# Reading a minibinder interface on a DUF5666 domain-containing protein

The target is a DUF5666 domain-containing protein from Terriglobia: MRNKIVFALLVLGAAASVWAHHSTTAVFDVAKRVAVTGTLTKVDWVNPHIVVLVDAQGNHGNVDAWRFESNPPSWFRRVSVGRQDFAKAIGQTVVVEANPAKDGTLYGYLVRIKYQDGTSLEIVPEQSGKRETAAK

The starting binder is a 93-residue minibinder: SEEEREELLERLEEEYAYYEEKYLDAKDNYEYARDQLYGGEFIGETPAERERFLARNPELKRKYERMYYKERYLYYYYRARAAEVLAAYLRAQ

This is the structural model for those sequences.
Amino acid sequence: MRNKIVFALLVLGAAASVWAHHSTTAVFDVAKRVAVTGTLTKVDWVNPHIVVLVDAQGNHGNVDAWRFESNPPSWFRRVSVGRQDFAKAIGQTVVVEANPAKDGTLYGYLVRIKYQDGTSLEIVPEQSGKRETAAK
Amino acid sequence: SEEEREELLERLEEEYAYYEEKYLDAKDNYEYARDQLYGGEFIGETPAERERFLARNPELKRKYERMYYKERYLYYYYRARAAEVLAAYLRAQ
């Protein structure tokens, strides 16, 4: 079954998370990208950020339990993505692209998730270069 | 004036969107707390497995119980606020 999900890059409701982005830059190396292949095991669909858990197999038979932080549920609602778009892949192999944590733990900021059928969900940070424009 | 009415309608639309996002966020939060209390597909645990874990973590159980009650209350509170704004919008239309 193919799931093609393409998201608009314009996200208007993420402005309130500017402080979270400052904390995110302190935690995650935004200049680096890693790709993790593993089984999607859990989705914490909760404010202020969803968290996706992925069990990857290490080269030595170990299970690497990754955590990937992402945008709030409200951000996903604005692009017509719900918790079921993640939950349907629980138990399946996915490839997650993320900005890794600076401290080397199994933690990342989610950039893209690719499903086995070749479809993907690209998740961008809130609006690039936040602007304080006149709001009505 | 017509301009003042249009400006009021715009403000009411924005206010409705604000309250709607708040009650939808509250719904997400209390559904999360429910899942933490009783298990389910999002956490990959049966109710029995989850109950056993929480029995060993009573402070965490209480935290999720308080979260559930609080967020469910906020859901209805913000839903009522959104309804009030909608009524005002319809009267100004």
């Amino acid at each position: 079954m193919r799931n093609k999900i393409v998201f608009a890059l314009l996200v208007l409701g993420a402005a309130a998370s500017v402080w979270a982005h400052h904390s995110t830059t302190a935690v995650f190396d935004v200049a680096k990208r890693v790709a993790v292949t593993g089984t999607l095991t859990k989705v914490d669909w909760v404010n202020p950020h969803i968290v996706v858990l992925v069990d990857a197999q290490g080269n030595h038979g170990n299970v690497d339990a990754w955590r990937f932080e992402s945008n709030p549920p409200s951000w996903f609602r604005r692009v017509s993505v719900g918790r079921q778009d993640f939950a349907k892949a629980i138990g399946q192999t996915v490839v997650v692209e993320a900005n890794p944590a600076k401290d080397g733990t199994l933690y990342g900021y989610l950039v893209r998730i690719k499903y086995q059928d070749g479809t993907s969900l690209e998740i961008v940070p809130e609006q690039s270069g936040k602007r304080e424009t006149a709001a009505k | 004036s017509e301009e003042e009415r249009e400006e009021l309608l715009e403000r009411l639309e924005e206010e409705y969107a604000y309250y709607e996002e708040k009650y939808l966020d509250a719904k997400d939060n209390y559904e999360y707390a429910r899942d933490q209390l009783y298990g389910g597909e999002f956490i990959g645990e049966t109710p029995a497995e989850r109950e056993r874990f929480l029995a060993r973590n009573p402070e965490l159980k209480r935290k999720y119980e308080r979260m559930y009650y609080k967020e469910r209350y906020l859901y209805y509170y913000y839903r009522a606020r959104a309804a009030e704004v909608l009524a005002a919008y319809l009267r100004a239309q």

The structures and binding outcomes here are all computed, and only experiments could confirm them.

In the starting model, the binder's helix 1 runs beside two parts of the target: the loop W45, V46, N47 and the helix carrying P73, S74, R77 and R78. Binder E21, D25 and D28 offer negative charge to the arginines, L24 rests against R77, N29 hydrogen-bonds with N47, and Y32 covers D44 and V46. Farther along, the binder's loop at E41, F42 and I43 meets the target around K42, V43, R83, Q84 and A87.

Each design below is compared with the best design so far, which at the outset is the starting binder.

## 1. N29L/E31S

Q: So if I introduce N29L/E31S, does predicted binding go down?

A: Yes, it is predicted to drop by a large margin, and the best design so far stays as it was. N29, on helix 1, hydrogen-bonds with the target's N47, including its backbone, while E31 has only a faint contact with R83. The variant yields no pose reliable enough to show what replaces these. Leucine's side chain cannot hydrogen-bond, which may contribute, but the two mutations are not separated.

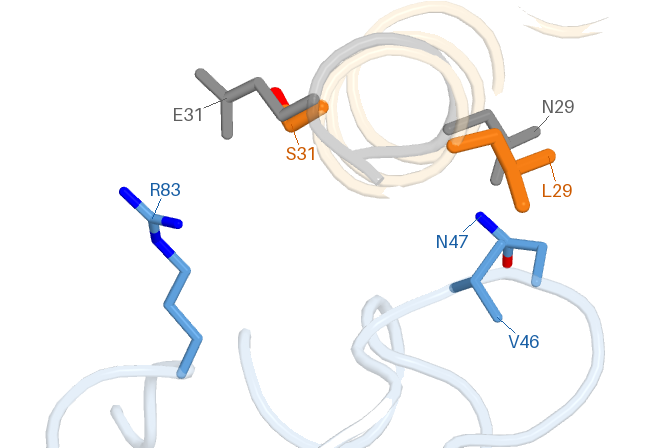
Close-up of N29L/E31S, with the old side chains gray, the new ones orange and the target's V46, N47 and R83 blue. Each close-up shows one of several predicted models, with close polar atoms joined by dashes; some don't hold up in repeat predictions, and the text doesn't count them.

## 2. L24F/D28N

Q: If you tried L24F/D28N in the binder, what outcome for binding would you anticipate?

A: A large predicted decline, so neither mutation is kept. Both residues are on helix 1. L24 lies against the target's R77, and D28 touches W45 and P73 while forming a salt bridge with R77. The model gives no dependable placement for the new side chains. Asparagine is uncharged and cannot replace that salt bridge, a plausible part of the loss, though L24F may matter too.

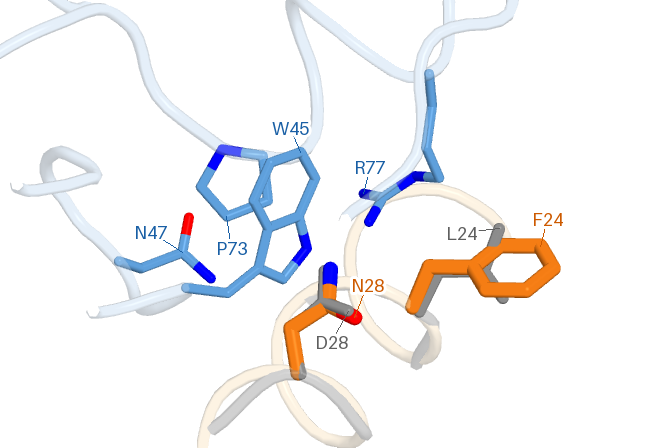
Close-up of L24F/D28N near the target's W45, N47, P73 and R77.

## 3. A17E/G44R

Q: Suppose someone swapped in A17E/G44R. Would that be an upgrade for binding?

A: Yes, a predicted upgrade, and both mutations are carried forward. Position 17, on helix 1, has no steady target contact before or after. Position 44, in the loop, goes from touching nothing to resting against the target's T41, I90 and G91. Elsewhere, binder Q36 gains a hydrogen bond to K42, and E41 gains a salt bridge with R83 and contact with A87. Glycine has no side chain, so arginine probably helps by supplying one, but the pair was tested together.

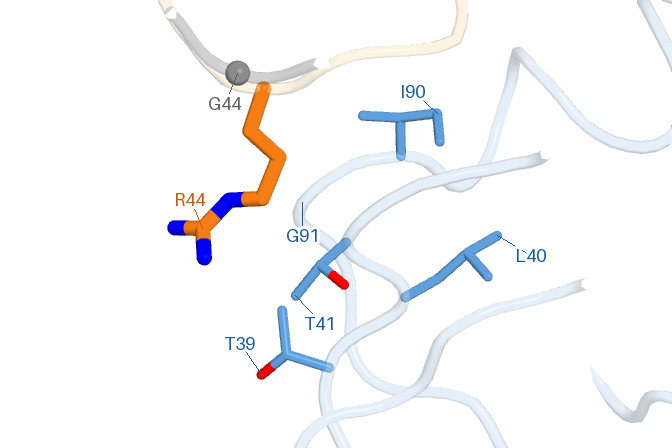
Close-up of G44R near the target's T39, L40, T41, I90 and G91.

## 4. Q36E/E41H

Q: Assess whether Q36E/E41H damages binding to the target.

A: It doesn't; binding is predicted to improve, and both mutations join the best design so far. At the end of helix 1, Q36's hydrogen bond to the target's K42 becomes a salt bridge from E36, although D44, also negative, is close by. In the loop, E41 gives up R83, Q84 and A87, and H41 settles against K42. The pose shifts: F42 now touches K42 too, while D25 loses a backbone hydrogen bond to N47 and E31 a salt bridge with R83. Opposite charges at E36 and K42 may help, but the gain cannot be assigned to either mutation.

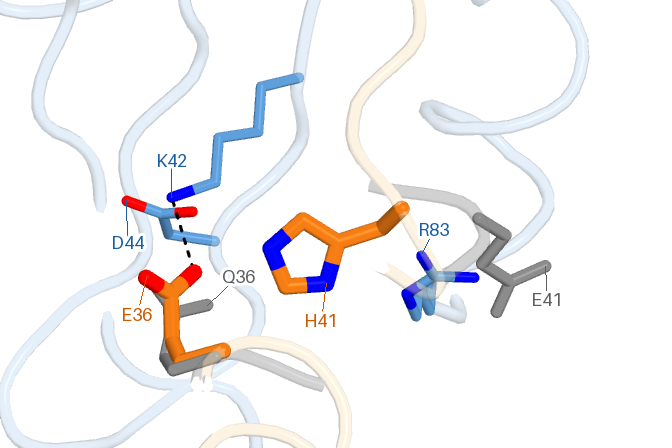
Close-up of Q36E/E41H near the target's K42, D44 and R83.

## 5. D25T/H41D

Q: I'm curious, and would appreciate your insight, about whether D25T/H41D is predicted to leave the target bound more firmly than the best design so far does.

A: No, less firmly, according to the prediction, so both mutations are dropped. On helix 1, T25 still touches the target's N47 but loses D25's salt bridge with R77, as expected of an uncharged side chain. In the loop, H41 had rested on K42; D41 makes only slight contact with A87 and I90. The pose also moves, and binder D28 trades its contacts with W45 for a hydrogen bond to N47. The separate effects remain unknown.

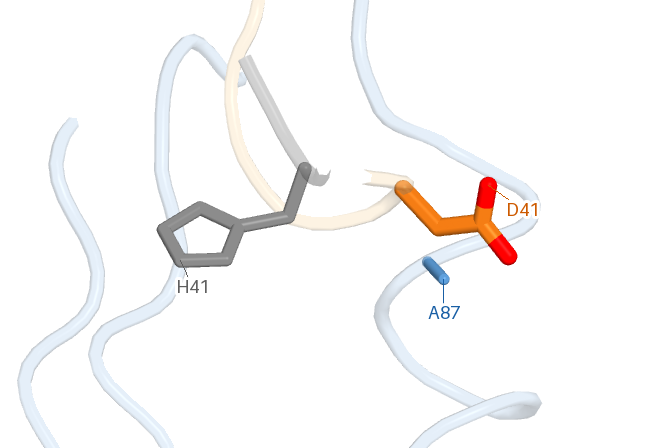
Close-up of H41D near the target's A87.

## 6. F42Y

Q: Is the F42Y variant a poorer binder of the target than the best design so far?

A: No, it is predicted to be a better binder, and the mutation is kept. In the binder's loop, F42 lies against the target's K42. Y42 keeps that contact and adds T41, while neighboring R44 now touches T41 as well. Tyrosine stays aromatic but gains a polar hydroxyl, which may suit this mixed surface of threonine and lysine. Here the mutation stands alone, so the predicted gain belongs to it.

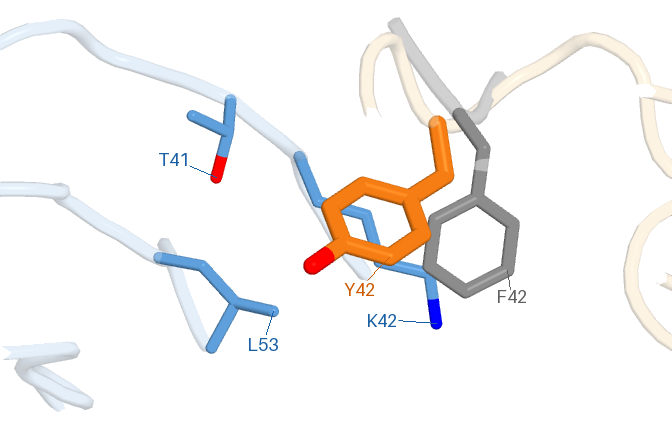
Close-up of F42Y near the target's T41, K42 and L53.

## 7. E4R/D28E

Q: So if I introduce E4R/D28E, does predicted binding go down?

A: Yes, it is predicted to drop, and the best design so far is unchanged. Position 4 has no steady target contact with either residue. On helix 1, E28 keeps everything D28 had: contact with the target's W45 and P73, and the salt bridge with R77. Glutamate has the same charge and is slightly longer, yet the listed contacts do not explain the decline, nor show which mutation causes it.

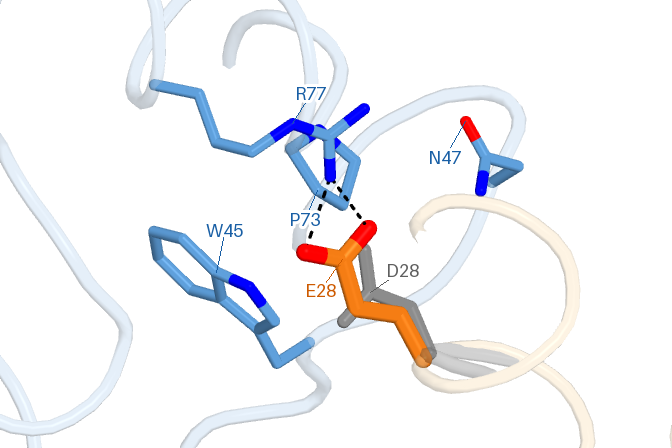
Close-up of D28E near the target's W45, N47, P73 and R77.

## 8. Y32N/R44S

Q: If you tried Y32N/R44S in the binder, what outcome for binding would you anticipate?

A: A large predicted decline; neither mutation is retained. On helix 1, Y32 covers the target's D44 and V46, whereas N32 touches W45 and V46 and hydrogen-bonds to W45's backbone. In the loop, R44 touches T41 and pairs with D55; S44 instead hydrogen-bonds with T41's backbone. The pose shifts, taking Y42 from T41 and K42 to V43, R83 and A87, and H41 loses K42. Uncharged serine cannot keep the salt bridge with D55, a likely cost, but Y32N may share the blame.

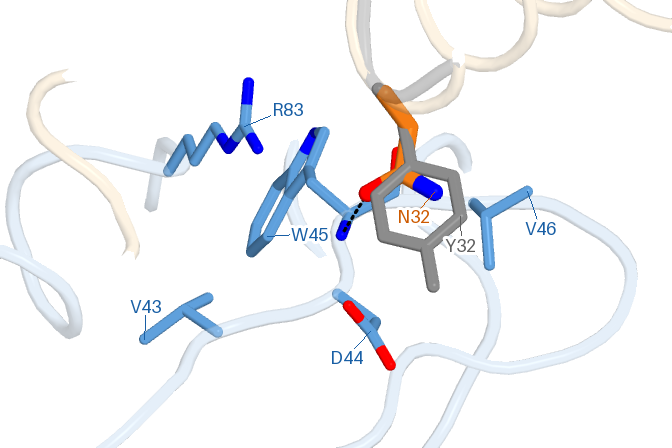
Close-up of Y32N near the target's V43, D44, W45, V46 and R83.

## 9. E36D/I43V

Q: Suppose someone swapped in E36D/I43V. Would that be an upgrade for binding?

A: No, a large predicted downgrade, and both are discarded. At the end of helix 1, E36 pairs with the target's K42 despite nearby D44. In the loop, I43 touches T41 and shares a backbone-to-backbone hydrogen bond with it. The replacements cannot be placed with confidence. Both keep the general chemistry but are smaller, so lost reach or contact area is a reasonable guess, with no way to divide the effect.

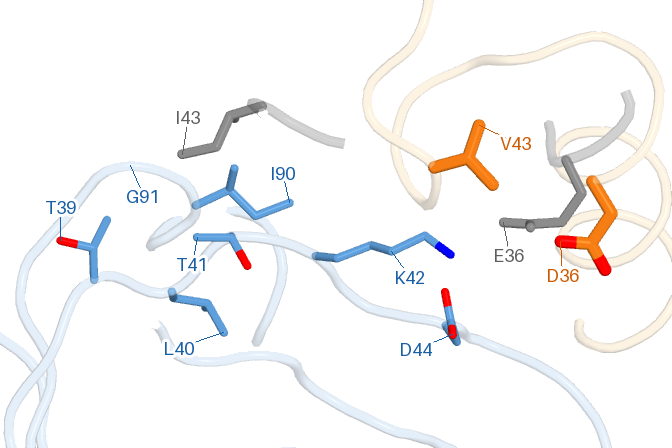
Close-up of E36D/I43V near the target's T39, L40, T41, K42, D44, I90 and G91.

## 10. H41E/F53E

Q: Assess whether H41E/F53E damages binding to the target.

A: It does; binding is predicted to suffer, and the best design so far stands. In the loop, H41 rests on the target's K42, while E41 has no steady contact. Position 53, on helix 2, has none either way. As the pose shifts, Y42 leaves T41 and K42 for A87, I43 loses its backbone hydrogen bond with T41, and R44 gains I90. Glutamate's charge might have been expected to suit K42, so simple charge matching does not explain this result.

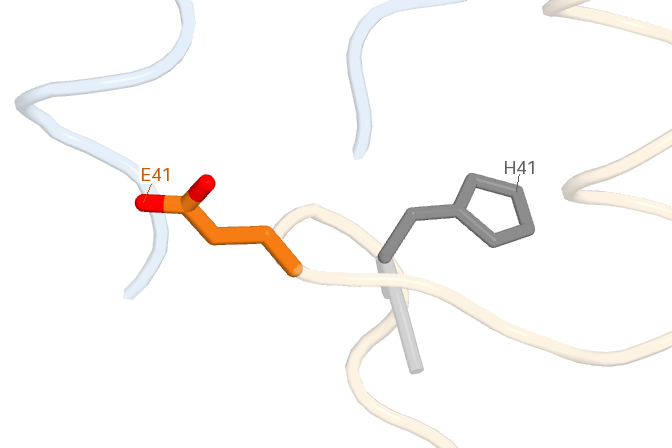
Close-up of H41E, with no target residue close enough to be drawn.

## 11. D25Q/N29S

Q: I'm curious, and would appreciate your insight, about whether D25Q/N29S is predicted to leave the target bound more firmly than the best design so far does.

A: No, far less firmly in the prediction, so neither mutation goes forward. On helix 1, D25 touches the target's N47 and forms a salt bridge with R77, and N29 hydrogen-bonds with N47 and its backbone. What the new residues would do is unclear, because the modelled pose is unreliable. Glutamine has no charge to offer R77, which may hurt, but N29S changes at the same time.

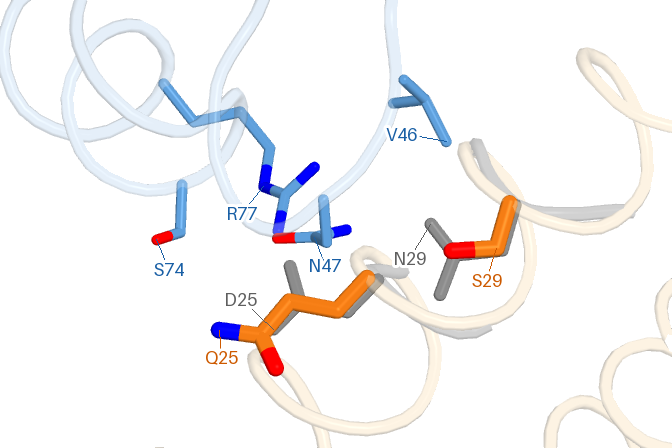
Close-up of D25Q/N29S near the target's V46, N47, S74 and R77.

## 12. R44K

Q: Is the R44K variant a poorer binder of the target than the best design so far?

A: Yes, a much poorer binder by prediction, and R44 stays. In the loop, R44 touches the target's T41 and forms a salt bridge with D55. K44 touches T39, T41 and G91 and gains a backbone-to-backbone hydrogen bond with T41, but loses D55. The pose shifts, with Y42 moving from T41 and K42 to V43, R83 and A87, and H41 leaving K42. Lysine is positive too, so charge alone seems not to be enough here.

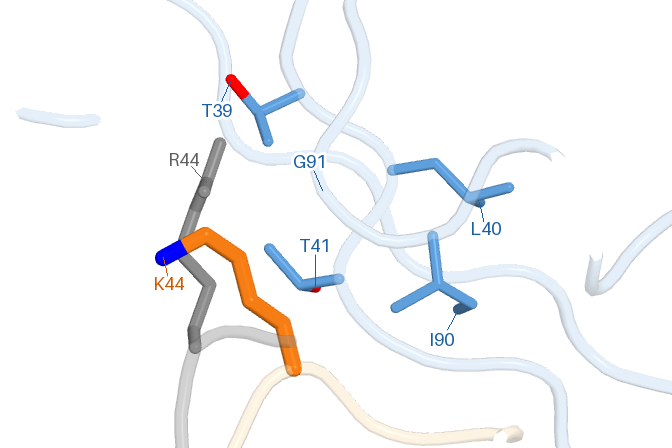
Close-up of R44K near the target's T39, L40, T41, I90 and G91.

## 13. L24Q/E36D

Q: So if I introduce L24Q/E36D, does predicted binding go down?

A: Yes, it is predicted to drop sharply, and both mutations are left out. On helix 1, L24 lies against the target's R77, and E36 pairs with K42 near D44. No trustworthy arrangement emerges for the variant. Aspartate keeps the negative charge but is shorter, so it may reach K42 less well. L24Q also swaps a nonpolar side chain for a polar one, and the two effects cannot be told apart.

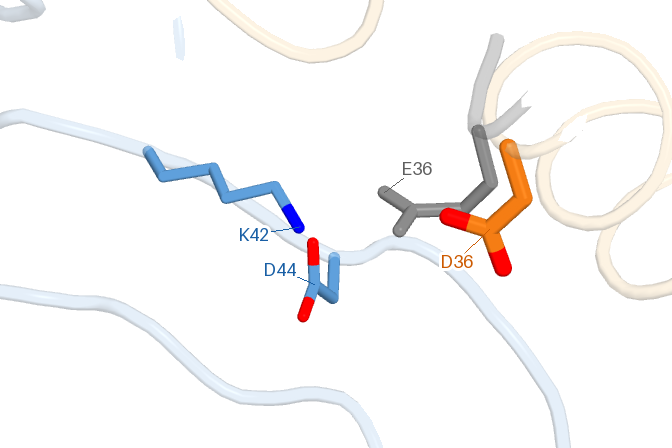
Close-up of E36D near the target's K42 and D44.

## 14. E21R/Y42H

Q: If you tried E21R/Y42H in the binder, what outcome for binding would you anticipate?

A: A large predicted decline, leaving the best design so far in place. On helix 1, E21 contacts and hydrogen-bonds with the target's S74 and forms a salt bridge with R78. R21 instead puts a second positive charge near R78, probably an unfavorable exchange. In the loop, H42 keeps Y42's contact with K42 but not T41, and neighboring H41 loses K42. Either mutation could be responsible.

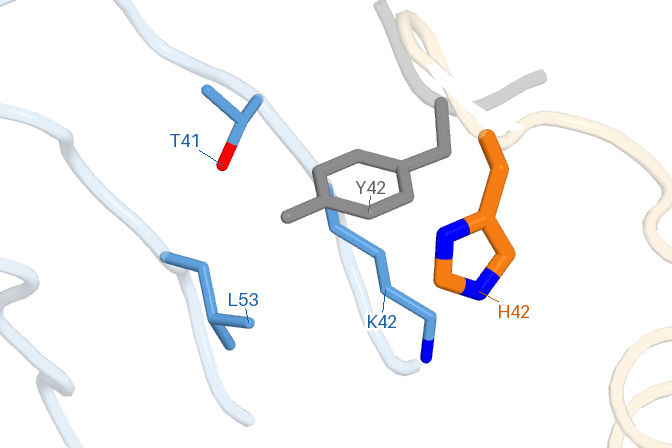
Close-up of Y42H near the target's T41, K42 and L53.

## 15. A48E/A87L

Q: Suppose someone swapped in A48E/A87L, both in the binder. Would that be an upgrade for binding?

A: No, more of a wash in the prediction, and the mutations are not adopted. Binder positions 48, on helix 2, and 87, on helix 3, have no steady target contact before or after. With the interface contacts unchanged, little effect is unsurprising.

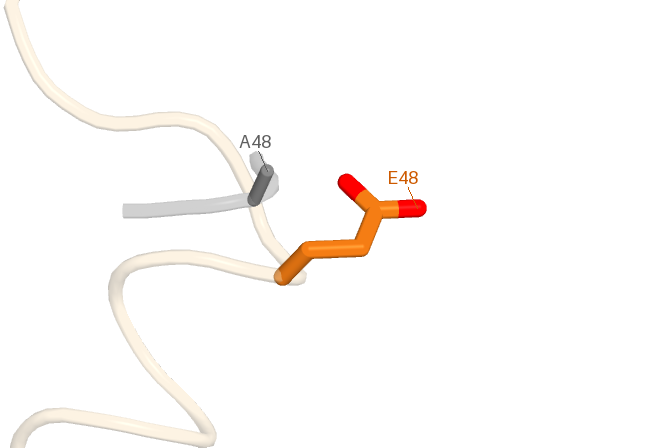
Close-up of A48E, with no target residue close enough to be drawn.

## 16. N29Q

Q: Assess whether N29Q damages binding to the target.

A: It doesn't; binding is predicted to be stable, though N29 remains in the best design so far. On helix 1, N29 hydrogen-bonds with the target's N47 and its backbone. Q29 keeps the backbone hydrogen bond and touches V46 and N47. Around it, D25 gives up its salt bridge with R77 for a hydrogen bond to N47, while E21 gains a salt bridge with R77. Glutamine carries the same amide group as asparagine, which may be why the swap is tolerated.

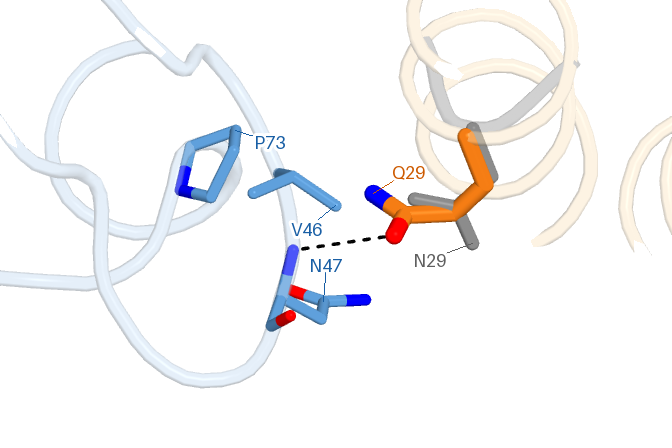
Close-up of N29Q near the target's V46, N47 and P73.

## 17. E36Q/Y42F

Q: I'm curious, and would appreciate your insight, about whether E36Q/Y42F is predicted to leave the target bound more firmly than the best design so far does.

A: No, far less firmly by prediction, so E36 and Y42 are retained. At the end of helix 1, Q36 keeps a hydrogen bond to the target's K42 but not the salt bridge. In the loop, Y42 touches T41 and K42, while F42 turns to V43, R83 and A87. The pose shifts: H41 loses K42, I43 exchanges T41 for K42, E31 gains a salt bridge with R83, and R44 gains I90. Losing a charge and a hydroxyl together may weaken the fit, in unknown shares.

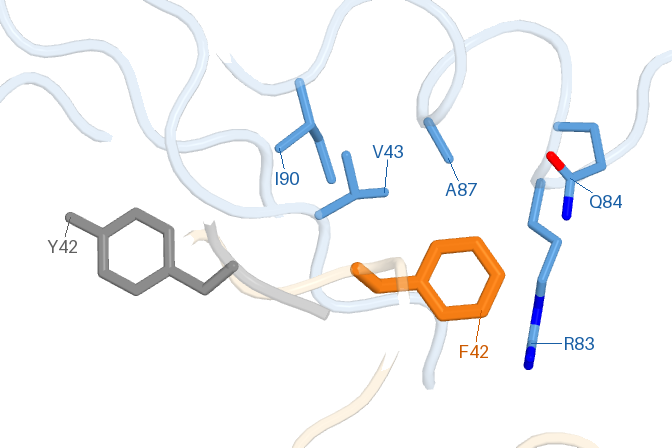
Close-up of Y42F near the target's V43, R83, Q84, A87 and I90.

## 18. E21S/I43K

Q: Is the E21S/I43K variant a poorer binder of the target than the best design so far?

A: Yes, a much poorer binder by prediction, and neither mutation is kept. On helix 1, E21 contacts S74 and pairs with R78 on the target; S21 has only slight contact with R77. In the loop, I43 sits on T41 with a backbone-to-backbone hydrogen bond, whereas K43 turns to I90 and hydrogen-bonds to its backbone. The pose shifts, costing Y42 its contact with T41 and R44 its salt bridge with D55. Uncharged serine cannot pair with R78, one likely factor beside I43K.

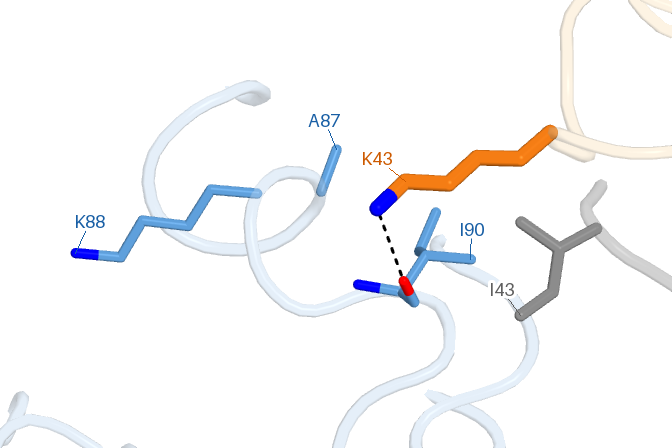
Close-up of I43K near the target's A87, K88 and I90.

## The best design overall

The best design overall is the one reached with F42Y. It carries A17E, Q36E, E41H, F42Y and G44R, and is predicted to bind far better than the starting binder.

The final sequence is: SEEEREELLERLEEEYEYYEEKYLDAKDNYEYARDELYGGHYIRETPAERERFLARNPELKRKYERMYYKERYLYYYYRARAAEVLAAYLRAQ

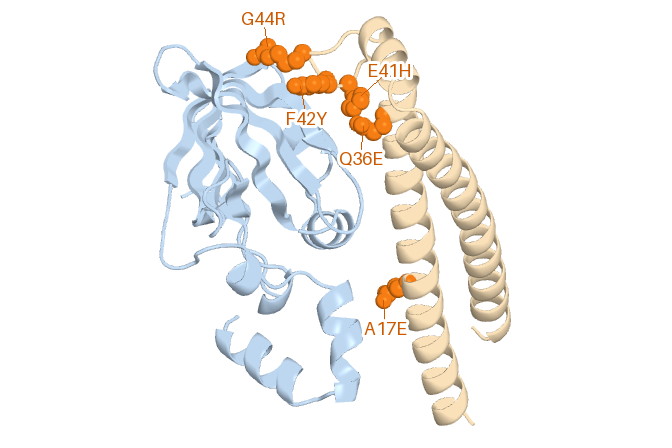
The whole final complex, with the target pale blue, the binder pale orange and the side chains that differ from the start shown as orange spheres.

## What this target wants from a binder

The predictions favor a helix that brings negative charge to the target's arginines, followed by a loop that fits closely over T41 and K42.

On the helix, E21, D25 and D28 face S74, R77 and R78. Removing or reversing these charges always accompanies a predicted loss, though always alongside another mutation. Charge may not be the whole story: D28E keeps every listed contact and its design still declines. L24 seems best left as leucine and Y32 as tyrosine, but their replacements were also tested only in pairs. Position 29 wants a side chain that can hydrogen-bond with N47. Glutamine does about as well as asparagine, while leucine and serine appear only in failing pairs.

Near K42, glutamate at 36 is favored; aspartate and glutamine both accompany large losses. Histidine at 41 looks preferable to aspartate or glutamate, even though K42 is positive.

The clearest lessons come from single mutations. At 42, tyrosine is favored over phenylalanine. At 44, arginine, which reaches both T41 and D55, is strongly favored over lysine. Between them, I43 is best left alone, since valine and lysine each appear in much weaker designs.

What to avoid, then, is positive charge beside R78, lost charge facing R77, and loop changes that pull Y42 away from T41 and K42. Mutations far from the interface, such as A48E/A87L, offer little by prediction.